The target was a carrier domain-containing protein from an unclassified Azospirillum, and the sequence used may be just one domain of it. The binding site was a mostly helical surface with a hydrophobic middle and acidic side chains around it.

Target sequence: MIVTQLVATVLKVEPSSVTSETSMKTTPEWDSLRHMELILAIEDRFGLILDGDEIACMTTVGSIHDVLRLKGVMQ

The binder was an antibody Fv, with this starting sequence: VH: EVQLVQSGAEVKKPGESLRISCKGSGYTFTMFDISWVRQMPGKGLEWMGRIDPEDSDTNYSPSFQGHVTLSADKSISTAYLQWSSLKASDTAIYYCARSVKGFGGTFDSWGQGTLVTVSS VL: DIQMTQSPSSLSASVGDRVTITCRASQSIERFLNWYQQKPGKAPKLLIYAANRLQSGVPSRFSGRLSGTDFTLTISSLQPEDFATYYCQQFLDIPYTFGQGTKVEIK

Residues are numbered sequentially along each chain, not by an antibody scheme. All structures and binding effects here were computed rather than measured, so however plausible, they remain predictions.

At the start, heavy-chain F103 lay against target M36, I39 and I55, while heavy-chain M31, F32 and V100 gathered around target A56. Heavy-chain R98 paired with target D53. The light chain covered target L33, M36 and L40 and made polar contacts with target E43 and D44.

## Design 1: heavy-chain G102N

Heavy-chain G102N, applied to the starting Fv, was predicted to yield a tighter binder. The glycine, in CDR-H3, had only grazed target S32. Asparagine hydrogen-bonded to that serine and rested against target M24, so a small polar side chain seemed to make use of room that glycine left empty. Light-chain Y49 also settled against target E43. This became the working design.

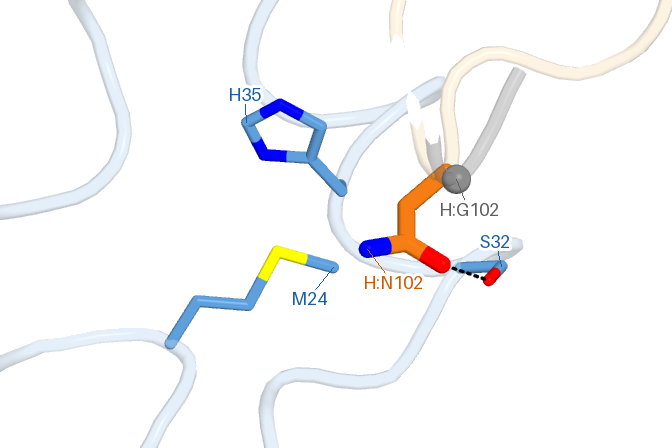
Heavy-chain G102N near target M24, S32 and H35, with the old residue gray, the new one orange and the target blue, as in all the close-ups. Each close-up shows one of several predicted models, with close polar atoms joined by dashes; the text follows the consensus of the predictions, so the two can differ.

## Design 2: heavy-chain F103Y

Versus the working design, heavy-chain F103Y was predicted to bind about equally well. Tyrosine kept this CDR-H3 position's contacts with target M36, I39 and I55 and added H35. Elsewhere, heavy-chain N102 gained a backbone hydrogen bond with target S32, while light-chain R53 lost its bond to the target L40 backbone. The shared ring probably did the useful work, and F103 stayed.

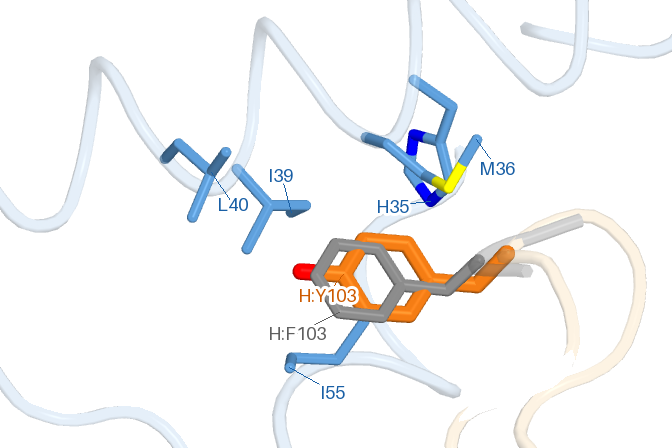
Heavy-chain F103Y among target H35, M36, I39, L40 and I55.

## Design 3: light-chain Y49M

A note on light-chain Y49M: it improved predicted affinity. This framework tyrosine had lain against target E43 and I49, hydrogen-bonding to E43 and the backbone of L50. Methionine merely brushed target L40 and E43, although heavy-chain N102 picked up a backbone hydrogen bond with target S32.

Losing those contacts did not explain a gain. Possibly a slimmer, flexible side chain let the Fv sit more comfortably. Y49M was carried forward.

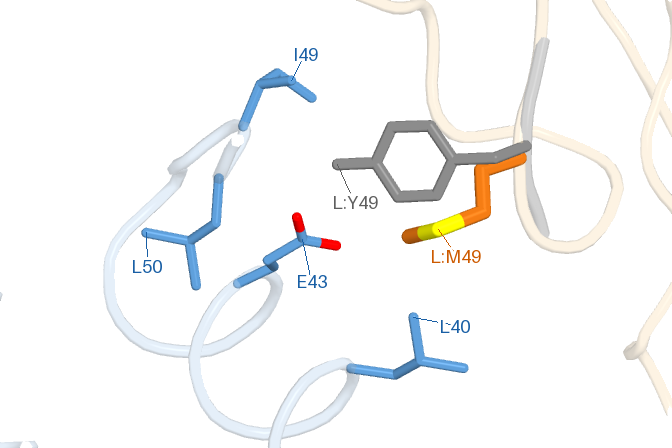
Light-chain Y49M beside target L40, E43, I49 and L50.

## Design 4: heavy-chain M31N

Given heavy-chain M31N, binding was expected to be essentially unaltered. The CDR-H1 methionine had rested on target A56 and C57, whereas asparagine hardly reached A56. Light-chain R53 gained a hydrogen bond to the target L50 backbone, but the backbone bond between heavy-chain N102 and target S32 went, as did light-chain A50's contact with target L40. Either these changes balanced or the methionine contributed little. M31 was retained.

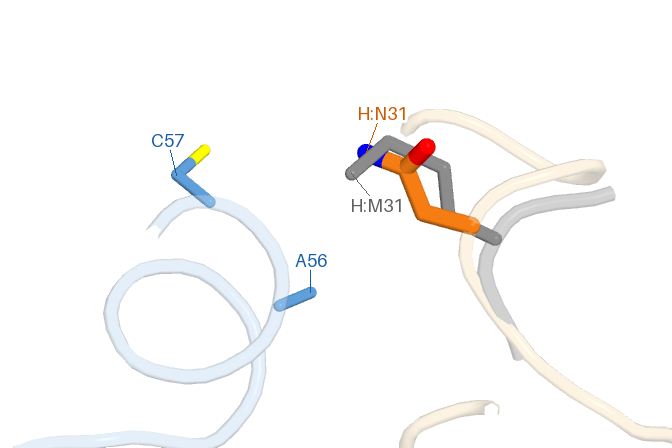
Heavy-chain M31N next to target A56 and C57.

## Design 5: heavy-chain M31S

Heavy-chain M31S yielded a binder predicted to be roughly equivalent to the working design. Serine also gave up the packing on target A56 and C57, keeping only a faint touch on A56. Nothing was gained elsewhere this time, which strengthened the inference that methionine's contact was dispensable. The working design did not change.

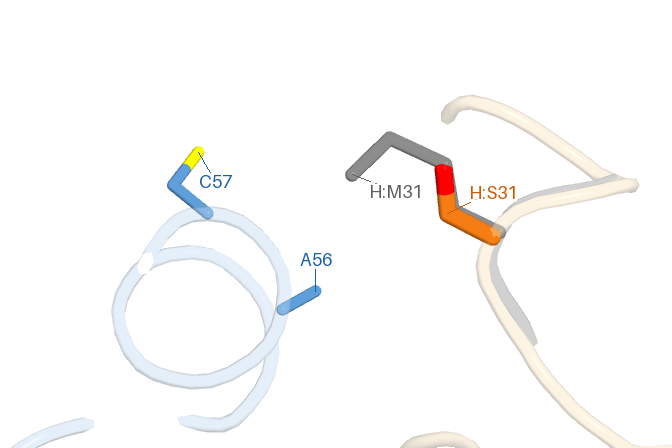
Heavy-chain M31S next to target A56 and C57.

## Design 6: heavy-chain N102L/light-chain R53F

Versus the working design, heavy-chain N102L/light-chain R53F was predicted to bind far worse. N102 had contacted target M24 and S32. R53, in CDR-L2, had leaned on target L40, hydrogen-bonded to its backbone and formed salt bridges with target E43 and D44.

The variant could not be placed reliably on the target, so its contacts were unknown. Both replacements were hydrophobic, and phenylalanine cannot pair with acids, but the blame could not be assigned to either mutation. Both were dropped.

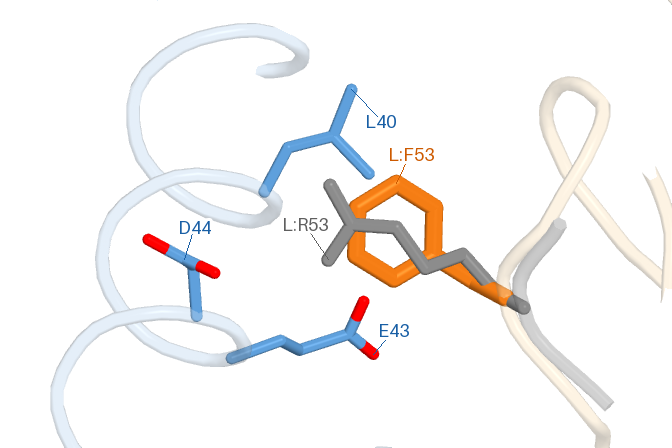
Light-chain R53F with target L40, E43 and D44.

## Design 7: heavy-chain T28N/light-chain F91S

For heavy-chain T28N/light-chain F91S, the prediction was greatly improved affinity. Heavy-chain position 28, in CDR-H1, made no lasting contact as either residue. Light-chain F91, in CDR-L3, had pressed on target M36, and serine lost that contact. Light-chain R53 gained a hydrogen bond to the target L50 backbone, while heavy-chain N102 came away from target M24.

These contacts hardly accounted for so large a gain. Removing a bulky ring may have eased crowding, but neither mutation was tested alone. Both entered the working design.

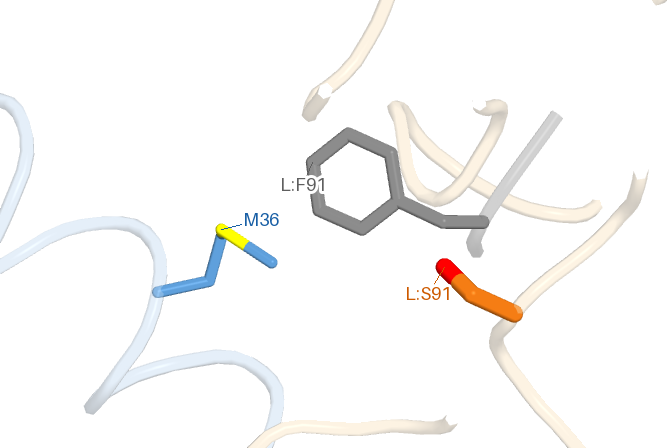
Light-chain F91S beside target M36.

## Design 8: heavy-chain N102G

Given the reversion heavy-chain N102G, binding was expected to be sharply diminished. By now the asparagine only skimmed target M24, S32 and H35, and glycine did the same, so the contacts offered no explanation. The direction agreed with design 1, however. Glycine allows a backbone more freedom, and asparagine may have helped hold CDR-H3 in shape. N102 stayed.

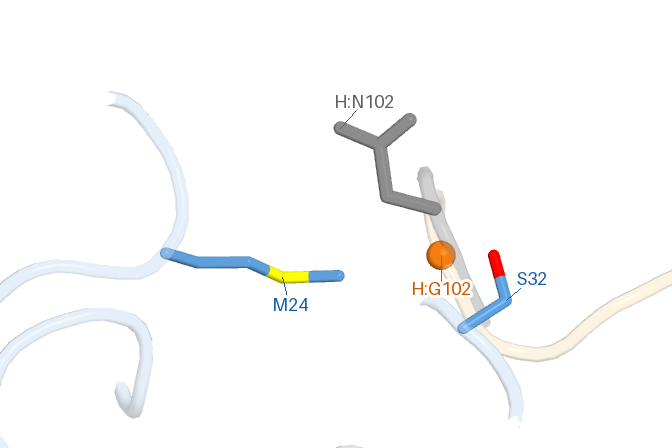
Heavy-chain N102G near target M24 and S32.

## Design 9: heavy-chain M31S

Heavy-chain M31S, applied to the updated working design, again yielded about the same predicted binding. As before, methionine's packing on target A56 and C57 shrank to a marginal contact with A56. The tolerance for a small neutral residue had thus survived the mutations of design 7. Serine was not adopted.

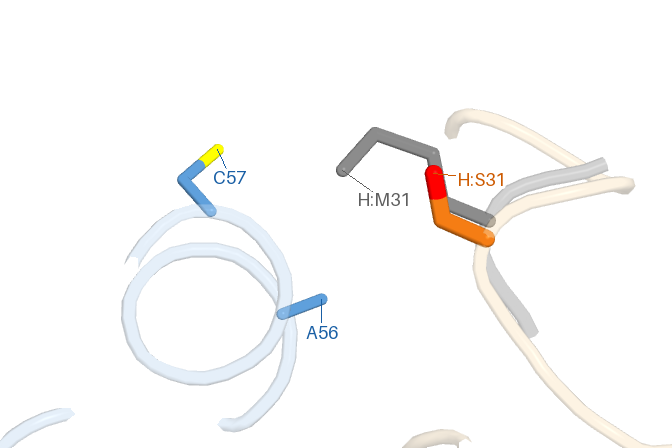
Heavy-chain M31S in the updated design, with target A56 and C57.

## Design 10: heavy-chain M31E

Versus the working design, heavy-chain M31E was predicted to bind worse. Glutamate lost the packing on target A56 and C57 and only grazed A56, but asparagine and serine had done likewise without penalty. Charge was therefore the likelier cause, perhaps because this part of the target already carried the acidic D53. M31 remained.

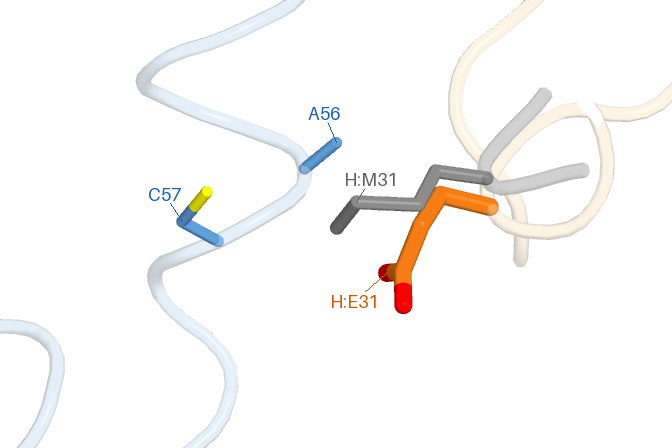
Heavy-chain M31E next to target A56 and C57.

## Design 11: heavy-chain R98S

A note on heavy-chain R98S: it severely weakened predicted affinity. The arginine, at the base of CDR-H3, had formed a salt bridge with target D53. Serine is short and uncharged, and the variant gave no dependable model of the complex. That suggested the charge pair anchored the Fv, though arginine might also have supported the loop. R98 was kept.

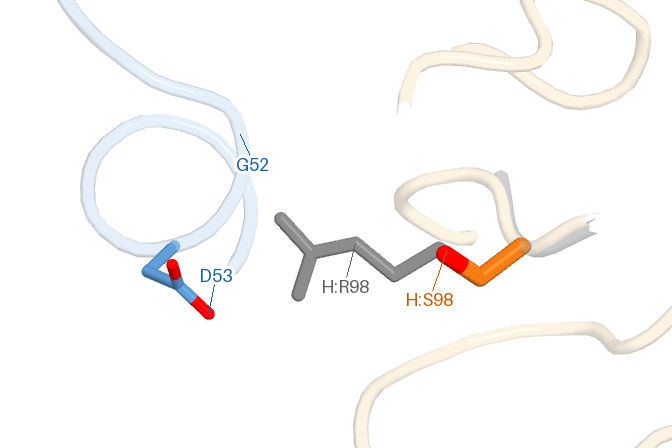
Heavy-chain R98S, laid onto the earlier design's pose, with target G52 and D53.

## Design 12: light-chain F32T

Given light-chain F32T, binding was expected to improve. The CDR-L1 phenylalanine had sat against target L33 and M36, which threonine scarcely touched. Its neighbor, light-chain R31, now packed against target M36, and heavy-chain N102 regained its contact with target M24. The ring may have been keeping other residues from seating well. F32T joined the working design.

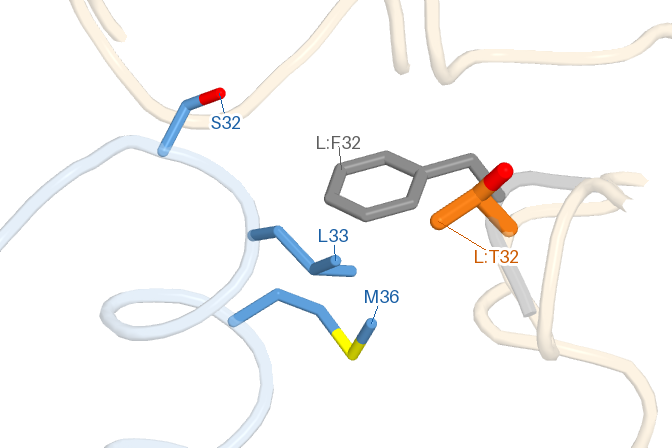
Light-chain F32T near target S32, L33 and M36.

## Design 13: light-chain R31N

Light-chain R31N yielded a binder predicted to be much looser. This CDR-L1 arginine had lain across target M36 and L40, and asparagine hardly reached either. Heavy-chain N102 lost target M24, and light-chain R53 traded its bond to the target L50 backbone for a salt bridge with target D44.

Arginine's long aliphatic stem can cover hydrophobic residues, and its charge suits an acidic surface. Asparagine offered neither, which plausibly explained the drop. R31 stayed.

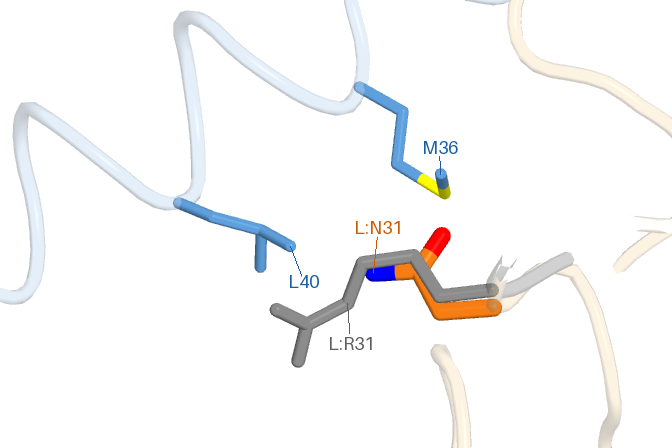
Light-chain R31N beside target M36 and L40.

## Design 14: heavy-chain D108S

Versus the working design, heavy-chain D108S was predicted to bind far worse. The CDR-H3 aspartate had made only glancing contact with target G52, and serine made no steady contact, a change too small to explain the result. In many antibodies this aspartate pairs with the arginine at the loop's base, so it may have positioned heavy-chain R98 or braced the loop. D108 was retained.

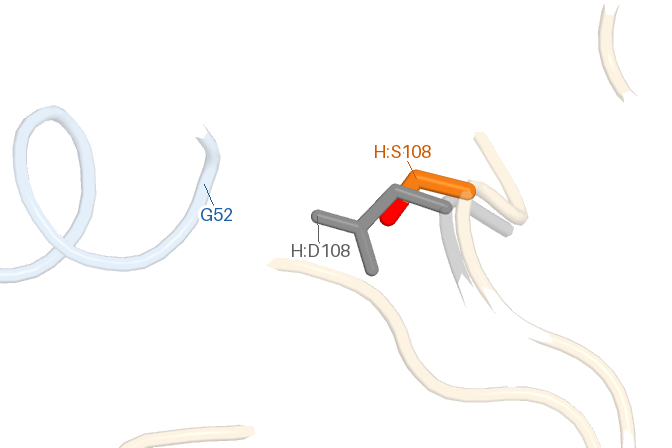
Heavy-chain D108S near target G52.

## Design 15: light-chain R31G/L92Q

For light-chain R31G/L92Q, the prediction was much weaker affinity. Glycine gave up arginine's packing on target M36 and L40, leaving a trace of contact with M36. Position 92, in CDR-L3, just brushed target L33 as either leucine or glutamine. Design 13 made the loss of R31 the likelier cause, although L92Q was never isolated. Neither mutation was kept.

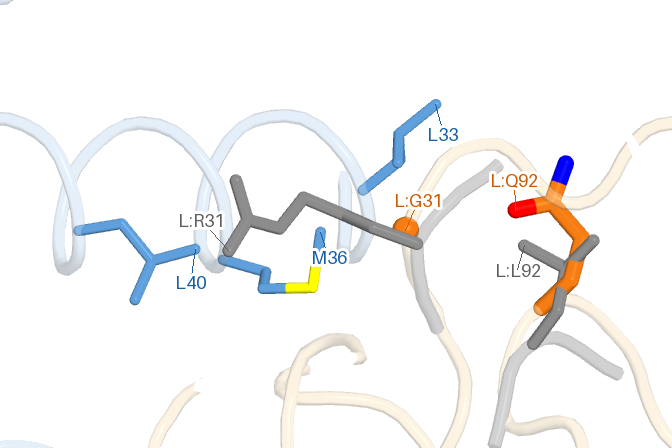
Light-chain R31G/L92Q with target L33, M36 and L40.

## Design 16: heavy-chain R98K

Given heavy-chain R98K, binding was expected to be diminished. Lysine preserved the positive charge but lost the salt bridge with target D53 and made no other persistent contact. The penalty was milder than with serine, suggesting that charge helped but that arginine's reach and broad guanidinium group mattered too. R98 stayed.

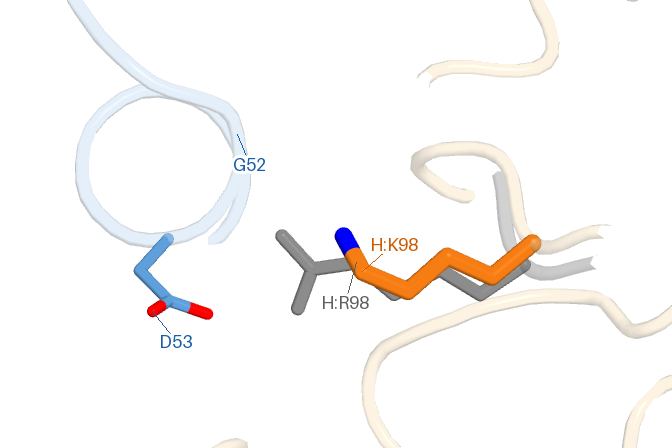
Heavy-chain R98K with target G52 and D53.

## The resulting Fv

The best overall was design 12, carrying heavy-chain T28N/G102N and light-chain F32T/Y49M/F91S. It was predicted to bind far better than the starting Fv, with a confidently modelled interface.

Final sequence: VH: EVQLVQSGAEVKKPGESLRISCKGSGYNFTMFDISWVRQMPGKGLEWMGRIDPEDSDTNYSPSFQGHVTLSADKSISTAYLQWSSLKASDTAIYYCARSVKNFGGTFDSWGQGTLVTVSS VL: DIQMTQSPSSLSASVGDRVTITCRASQSIERTLNWYQQKPGKAPKLLIMAANRLQSGVPSRFSGRLSGTDFTLTISSLQPEDFATYYCQQSLDIPYTFGQGTKVEIK

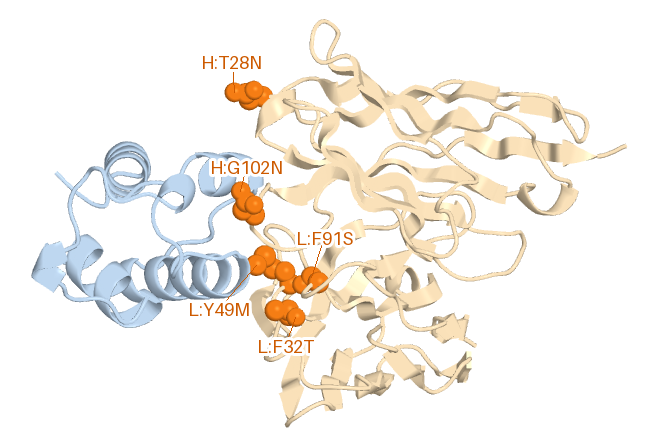
The final complex, with the target pale blue, the binder pale orange and side chains that differ from the start as orange spheres.

## What this target wanted

On the heavy chain, the predictions favored R98 against target D53, an aromatic ring at 103 over target H35, M36, I39 and I55, and asparagine rather than glycine at 102, near target M24. They also favored D108, despite its minimal contact. Heavy-chain F32 and V100 covered target G52 and A56 but were never varied. Heavy-chain position 31 accepted the neutral residues tried, but glutamate was disfavored.

On the light chain, they favored the long R31 side chain across target M36 and L40. Light-chain R53 contacted target L40, E43 and the L50 backbone, though it was only tested in a pair. The untested light-chain E30 ended up salt-bridged to target R34 while still close to the like-charged E37.

The predictions preferred threonine at light-chain 32 and methionine at 49 over the original aromatics, and serine at 91 together with heavy-chain T28N. They argued against replacing heavy-chain R98 or D108, shortening light-chain R31, or keeping a bulky ring simply because it touched the target.